# Designing a minibinder against a bacterial pseudouridine synthase

The starting design is a 92-residue minibinder that lays its first strand between strands of its target, a bacterial pseudouridine synthase, and rests its later strands against nearby loops and a helix.

Starting design: QRPTIRLAVIEPGKNVKLTGETSKEEVDDDGEIETRTMMYQSKEGYAQSIDLIYNKKKDKYKLEASSRGISVEVEKENISKDMEKIIEILER

Target: MPGVYAAGRLDADSEGLLILTDDGMLQSRIADPRHKLPKTYWAQVEGTPEDAALDALRHGVDLGDFITRPATARLIDEPAGLWPRNPPIRHRAAIPTHWIEMVIHQGKNRQVRRMTAKVGLPTLRLIRAAVGEWTLGTLQPGEWNELHV

Predicted starting complex, target first:
């Protein structure tokens, strides 16, 4: 898309919402993690989320190099209309997977993956569902919506 | 004129190699922590990754495989050796 630039990055092995803009100041505001724009993720995790693990995600997880800030975390059903992942995630018949929604207000590298791993719920698939007020909606890979802000 | 945004959906990069050993690398550096992520497809075709995390302030390295809940502090001179051990675990 000519004349537009990515506002923030998404890990190469993650999926979901990327915001593009033709405004350099808006790009900087969205991309700069110091602005603490909330980000919503849907994580497919291995194992069964129990209240204790979800509470740990909410209150802060000590990752060793830093302690995560307060977040929201909740068990959700598989998001509707998801495209298949390629390559697929590891499937183990003896261990169920579940989906959790997390909203974080910081964006350290691979933070969600590290958080869920630390609480015993390794992330197998990670989808960024929202950045600030902007969401995936019904978008599918290869599609886009344009908005004026 | 008010700025515009476009909301797009991104899949994992299609250049992730179909290998049992190595694939695409991604480097992130926020000034204090440098993370090198090695992403690959296992021999059975599943997505996996290993993170090498360097804390510049403490001069300490970690290897993490978050999809398996692995996190180990490593000495710089042992990174390659410890990475090979983690790769073996990821293939099980």
């Amino acid at each position: 898309m000519p004349g537009v630039y990515a506002a923030g990055r998404l890990d190469a092995d993650s999926e979901g919402l990327l915001i593009l803009t033709d405004d350099g100041m808006l790009q900087s505001r969205i991309a700069d993690p110091r602005h603490k724009l909330p980000k919503t993720y849907w994580a497919q995790v291995e194992g069964t989320p129990e209240d204790a693990a979800l509470d740990a995600l909410r209150h802060g997880v000590d990752l060793g190099d830093f302690i995560t800030r307060p977040a929201t975390a909740r068990l959700i059903d598989e998001p509707a209309g998801l495209w298949p992942r390629n390559p697929p995630i590891r499937h183990r018949a003896a261990i169920p997977t579940h989906w959790i929604e997390m909203v974080i207000h910081q964006g350290k590298n691979r933070q969600v993956r590290r958080m869920t791993a630390k609480v015993g719920l390794p992330t197998l698939r990670l989808i960024r569902a929202a950045v600030g007020e902007w969401t995936l909606g019904t978008l599918q890979p290869g599609e886009w919506n344009e908005l004026h802000v | 004129q008010r700025p515009t945004i476009r909301l797009a959906v991104i899949e994992p990069g299609k250049n992730v190699k179909l290998t049992g050993e190595t694939s695409k690398e991604e480097v992130d550096d926020d000034g204090e922590i440098e993370t090198r992520t090695m992403m690959y497809q296992s021999k059975e075709g599943y997505a996996q990754s290993i993170d090498l995390i360097y804390n510049k302030k403490k001069d300490k390295y970690k290897l993490e495989a978050s999809s398996r809940g692995i996190s180990v502090e490593v000495e710089k001179e042992n990174i390659s050796k410890d990475m090979e051990k983690i790769i073996e675990i990821l293939e099980r």

Along that first strand, backbone hydrogen bonds hold binder Ile5, Leu7 and Val9 against largely hydrophobic target residues. Farther on, binder Asp51 and Glu64 form salt bridges with target Arg110 and Arg114. All structures and outcomes here are computed estimates that only experiments could confirm. Each candidate is made from the running best and compared with it.

1. What does Leu7Ile/Asp28Lys do? Binder Leu7 nestles among target Leu17, Ile19, Trp134 and Leu147, while Asp28 touches target Asn109. The result is a large predicted loss. The candidate cannot be placed reliably, so contacts offer no explanation. Branching next to the backbone may fit position 7 poorly, or lysine may be repelled by this basic region of the target.

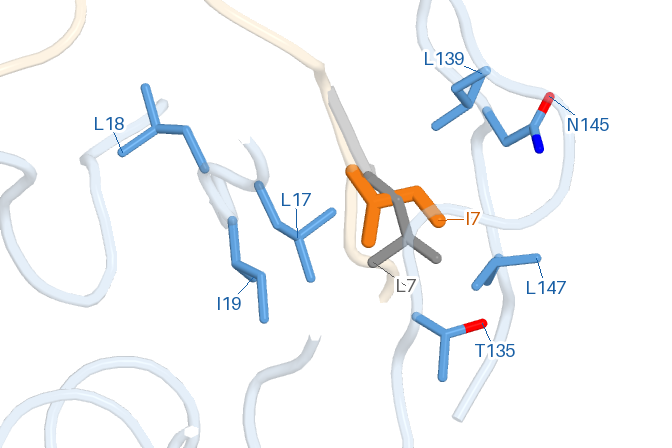
Leu7Ile is shown near target Leu17, Ile19 and Leu147, with the old side chain gray, the new one orange and target residues blue. Throughout, dashed lines are the polar contacts of just the one model drawn; the discussion ignores those that don't recur across predictions.

2. How does Pro3Leu/Glu26Tyr fare? Binder Pro3 lies against target Asp23 and Val149, and Glu26 hydrogen-bonds to the backbone of target Ala12. This candidate ranks far lower. Its position is uncertain, but losing proline's rigidity or glutamate's hydrogen bond could contribute.

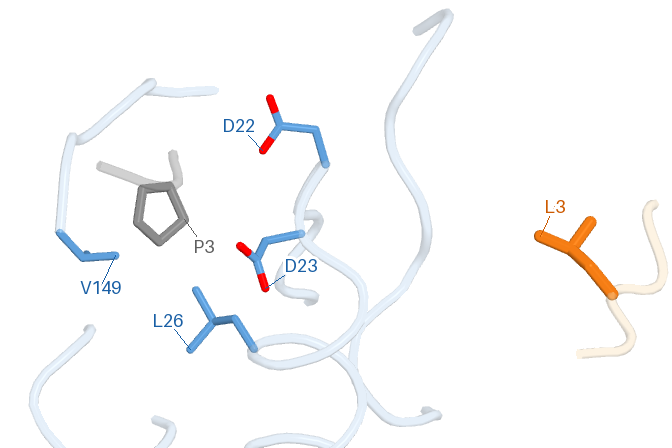
Pro3Leu is overlaid on the earlier design's pose beside target Asp23, Leu26 and Val149.

3. What follows from Ile10Leu/Ala47Ser/Ser67Val? Binder Ile10 touches target Leu18, Ala47 makes a backbone hydrogen bond with target Pro88, and Ser67 only grazes the target. The candidate comes out behind in the prediction. Position 10 trades target Leu18 for target Leu10, Ser47 lacks the backbone bond, and Val67 adds little. Binder Lys62 also loses its salt bridge to target Asp65, so the cost may be shared.

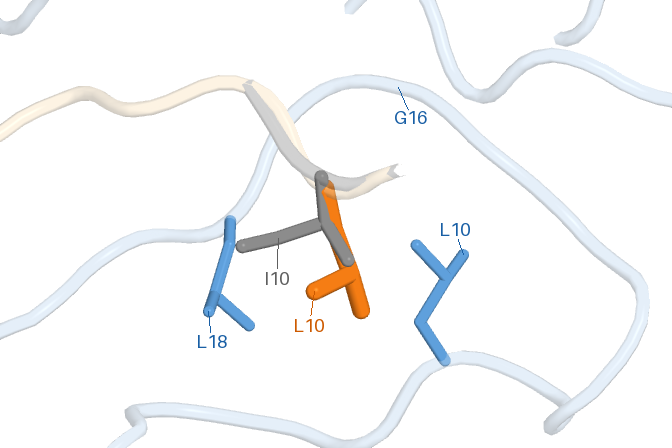
Ile10Leu appears with target Leu10, Gly16 and Leu18.

4. Where does Leu7Phe/Gln48Glu rank? Binder Leu7 occupies the hydrophobic patch around target Trp134, whereas Gln48 has no consistent partner. The pair ranks higher and becomes the running best. Phe7 keeps leucine's contacts, and Glu48 forms a salt bridge with target Arg90. That charge pairing is a plausible reason, although the larger ring's effect cannot be separated from it.

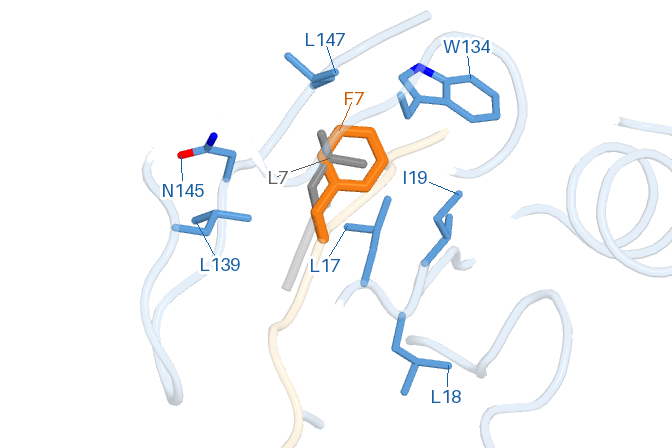
Leu7Phe is drawn among target Leu17, Ile19, Trp134 and Leu147.

5. What happens with Arg2Lys/Thr4Tyr/Tyr46Leu? Binder Arg2 touches target His148, Thr4 makes backbone hydrogen bonds to target Thr21 and Asp22, and Tyr46 covers target Pro88, Ile89 and Arg90. The combination is computed to be strongly unfavorable. No dependable arrangement emerges; tyrosine may be a poor fit at position 4, or leucine may cover the target loop less well.

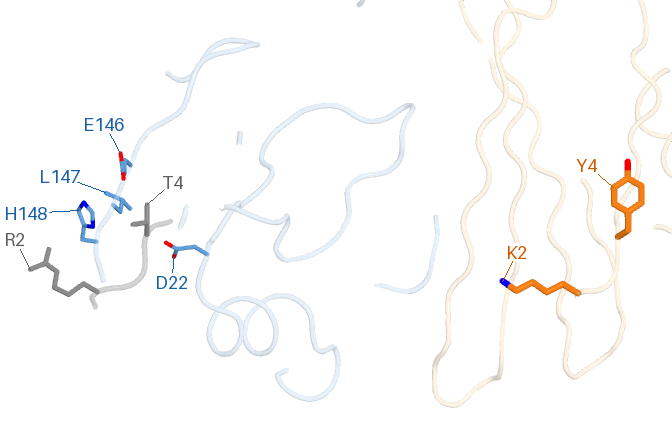
Thr4Tyr and Arg2Lys are overlaid on the earlier design's pose near target Asp22, Glu146 and His148.

6. How does Ile10Met/Asp30His compare? Binder Ile10 now touches target Leu10 and Leu18, and Asp30 pairs with target Lys108. The prediction is essentially unchanged, and the running best stays. Met10 retains both hydrophobic contacts, while His30 gives up the salt bridge. That bridge may be worth little, unless methionine offsets its loss.

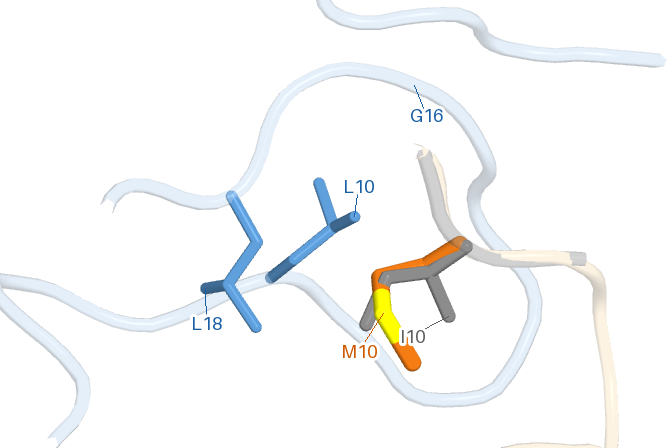
Ile10Met sits beside target Leu10, Gly16 and Leu18.

7. What comes of Ile10Lys/Gln41Tyr/Ser66Asp? Binder Ile10 meets the same target leucines, Gln41 skims target Pro87, and Ser66 rests on target Arg113. The candidate is predicted to bind far more weakly. Its placement is unresolved, though putting a charge against hydrophobic side chains is a reasonable suspect.

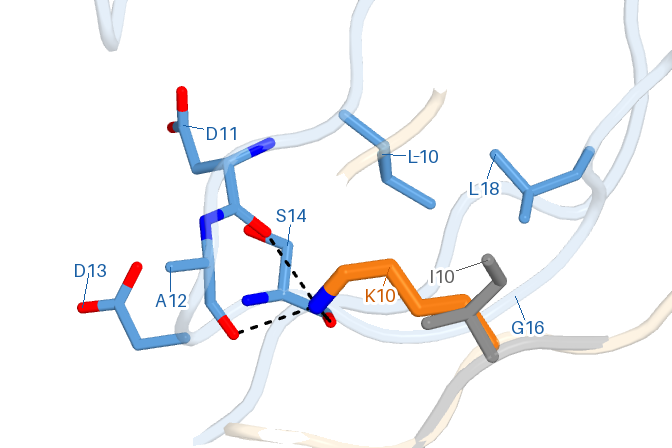
Ile10Lys is shown with target Leu10, Asp13, Gly16 and Leu18.

8. What is the effect of Thr4Arg/Pro12Arg/Asp51Lys? Binder Thr4 touches target Glu146, Pro12 lies against target Asp13, Glu15 and Arg85, and Asp51 pairs with target Arg110. A large predicted loss follows. There is no trustworthy model of the contacts, but positions 12 and 51 would both bring positive charge toward target arginines, making repulsion likely.

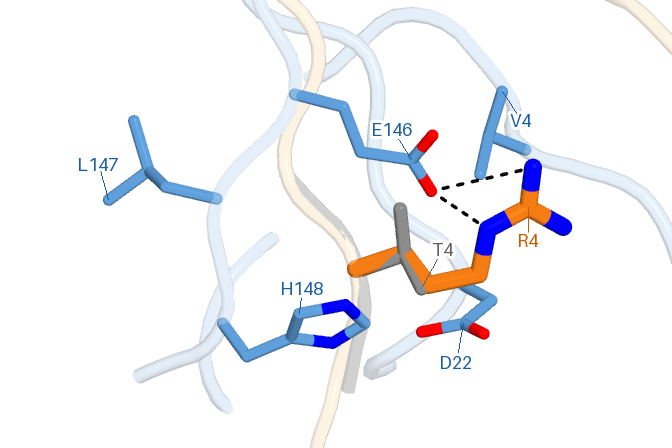
Thr4Arg appears near target Asp22, Glu146 and His148.

9. How does Ile5Leu/Phe7Leu/Gly13Ala turn out? Binder Ile5 touches target Leu26, Trp134 and Val149, Phe7 fills the adjoining patch, and Gly13 bonds to the backbone of target Ala12. This candidate comes out ahead in the prediction and is carried forward. Leu5 also reaches target Ile19, the restored Leu7 keeps the ring's partners, and Ala13 adds packing against target Ala12. A closer fit may explain the gain, with no single replacement isolated.

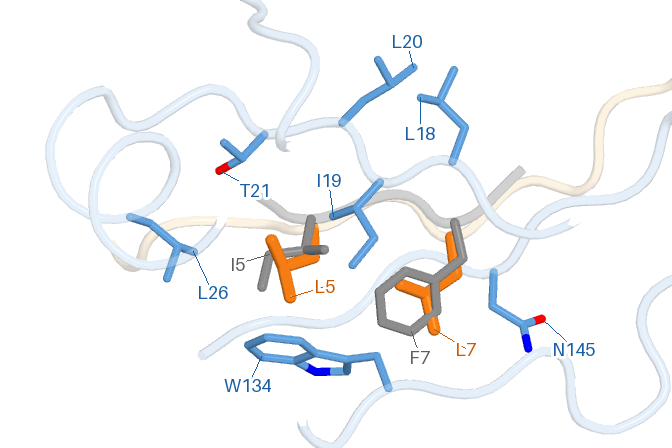
Phe7Leu and Ile5Leu are drawn with target Ile19, Leu26 and Trp134.

10. What does Leu7Met/Ala8Leu/Ile53Glu bring? Binder Leu7 counts target Ile19 among its partners, Ala8 pairs with the backbone of target Leu18, and Ile53 leans on target Arg114. The set is computed to be unfavorable. Leu8 gains target Leu20 and Trp144, and Glu53 forms a salt bridge with Arg114, yet Met7 loses Ile19 and Leu5 loses target Leu26. The additions seemingly fail to repay the disturbed packing along the first strand.

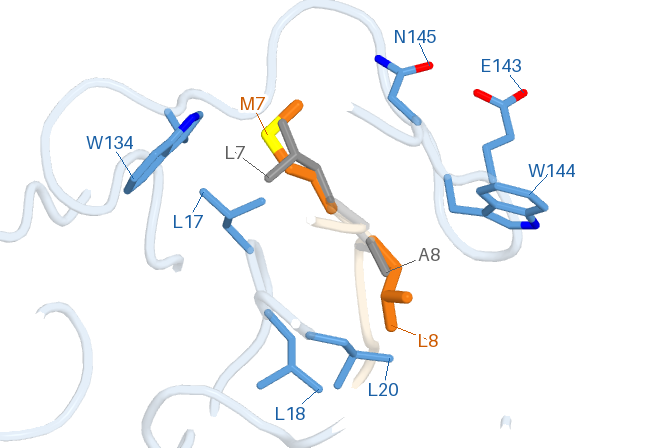
Leu7Met and Ala8Leu are shown among target Leu17, Leu20, Trp134 and Trp144.

11. Where does Ala13Arg/Ala47Ser land? Binder Ala13 touches target Ala12, while Ala47 rests on target Pro87 and bonds to the backbone of target Pro88. It yields a predicted gain and becomes the running best. Arg13 keeps alanine's contacts and Ser47 loses the backbone bond, so local contacts do not explain the result. The benefit may be indirect, since binder Glu48 engages target Arg90 again and Ser49 regains a hydrogen bond to target Asp13. Ala47Ser also belongs to the lower-ranking candidate 3, leaving its own value unclear.

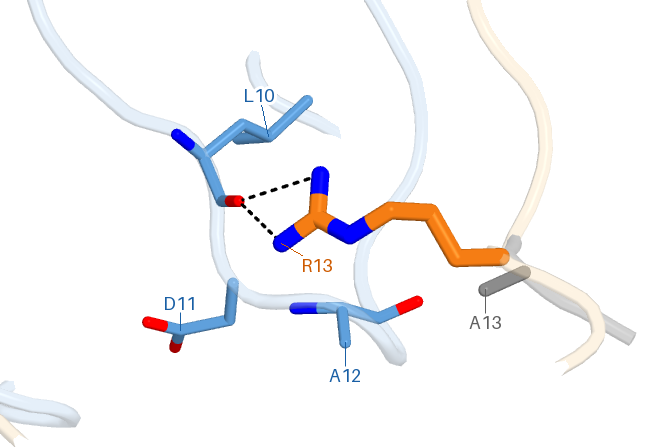
Ala13Arg sits near target Leu10, Asp11 and Ala12.

12. How does Thr4Gly/Glu11Val/Ser67Thr perform? Binder Thr4 hydrogen-bonds to target Asp22 and touches target Glu146 and His148, Glu11 meets target Pro141, and Ser67 makes only glancing contact. The candidate comes out far behind in the prediction. Gly4 keeps only a backbone bond to target Thr21, and neighboring Pro3 and Arg6 lose interactions too. Val11 reaches target Trp83 and the Thr67 backbone bonds to target Arg90, but flexible glycine probably loosens the strand by more than they compensate.

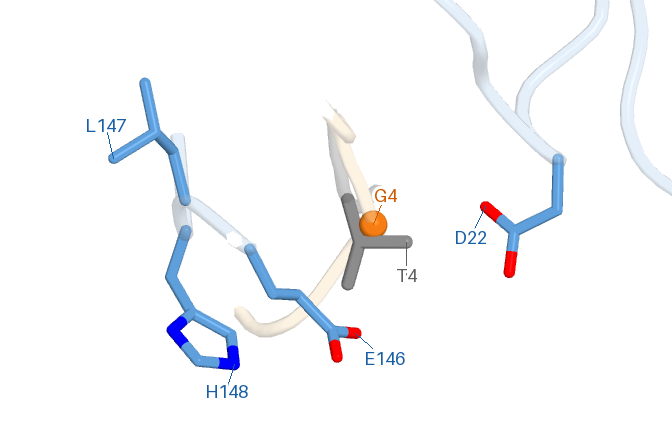
Thr4Gly is drawn beside target Asp22, Glu146 and His148.

13. What results from Thr37Ser/Ser49Asp/Gly69Ala? Binder Thr37 supports target Arg110, Ser49 hydrogen-bonds to target Asp13, and Gly69 brushes target Ala117. Binding is predicted to be much weaker. Asp49 gains a salt bridge with Arg110 but sits close to the negative Asp13, Ser37 hardly reaches Arg110, and Ala69 settles on Ala117. Repulsion between the acids and thinner packing are likely costs.

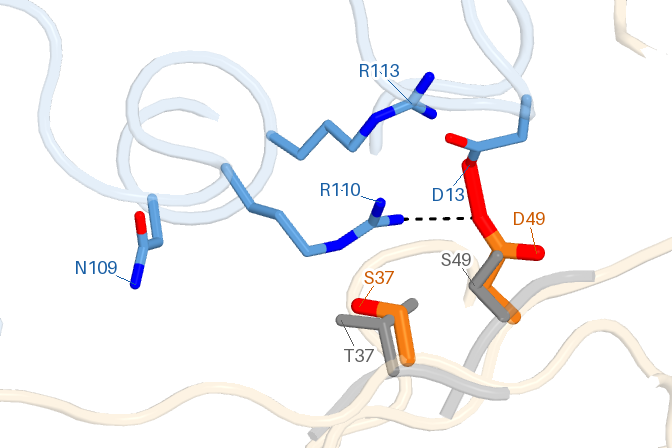
Ser49Asp and Thr37Ser appear with target Asp13, Asn109 and Arg110.

14. How is Leu7Arg/Glu26Arg/Lys62Ser judged? Binder Leu7 holds its hydrophobic patch, Glu26 now scarcely meets target Ala12, and Lys62 bonds to target Leu63 and Asp65. It ranks lower. Arg7 finds hydrogen bonds to target Thr135 and Asn145 but leaves target Ile19, the Arg26 backbone bonds to target Lys108, and Ser62 has no lasting partner. The new bonds may not offset a charge in the patch and the loss of lysine's contacts.

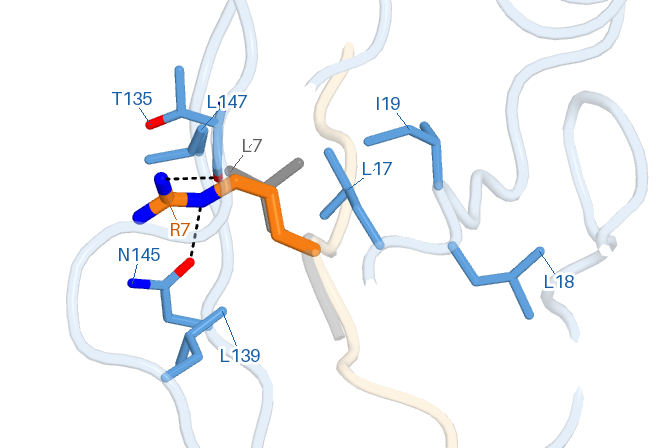
Leu7Arg is shown among target Leu17, Ile19, Thr135 and Asn145.

15. What does Val9Ile/Ser66Asp change? Binder Val9 fits against target Gly16, Trp83 and Leu139 through Pro141, and Ser66 touches target Arg113. The outcome is a predicted loss. Ile9 adds target Leu136 and Asp66 pairs with target Arg110, but binder Ser49 loses its hydrogen bond, and binder Asp51 and Ile53 lose packing against the target's arginines. The new contacts may displace more useful ones.

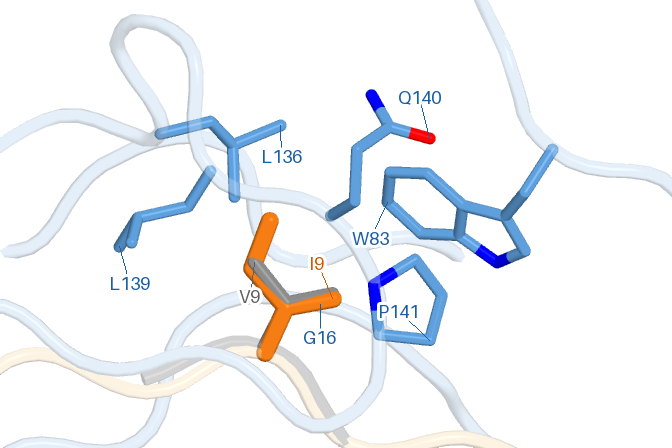
Val9Ile is drawn with target Trp83, Leu136, Leu139 and Pro141.

The best design overall is candidate 11, which differs from the start by Ile5Leu/Gly13Arg/Ala47Ser/Gln48Glu. It ranks far higher than the starting design, and its interface is predicted with confidence.

Final design: QRPTLRLAVIEPRKNVKLTGETSKEEVDDDGEIETRTMMYQSKEGYSESIDLIYNKKKDKYKLEASSRGISVEVEKENISKDMEKIIEILER

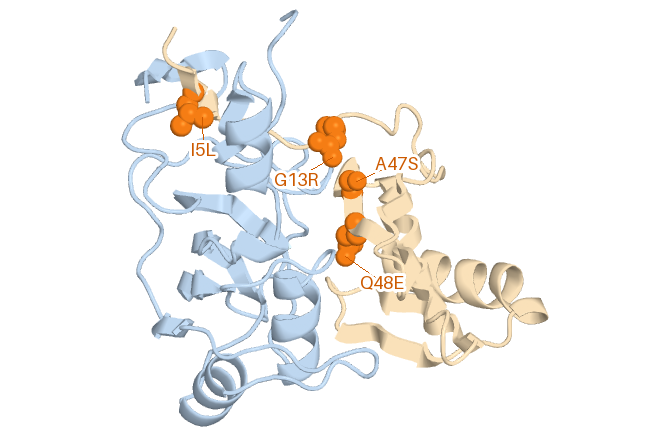
The whole final complex shows the target in pale blue and the binder in pale orange, with side chains that differ from the start as orange spheres.

The predictions favor a binder whose first strand pairs closely with the target backbone, with Pro3 and Thr4 retained, leucine at position 5, leucine or phenylalanine at 7, valine at 9, and isoleucine or methionine at 10. Across the later strands, they favor acids at 48, 51 and 64 facing target Arg90, Arg110 and Arg114, a neutral hydrogen-bonding serine at 49 beside target Asp13, and lysine at 62 opposite target Asp65.

Because replacements come in groups, these individual preferences remain inferences. The predictions argue against glycine or bulky residues at binder position 4, positive charges at 7 and 10, like-charge pairings at 49 and 51, and extra contacts won at the expense of existing packing.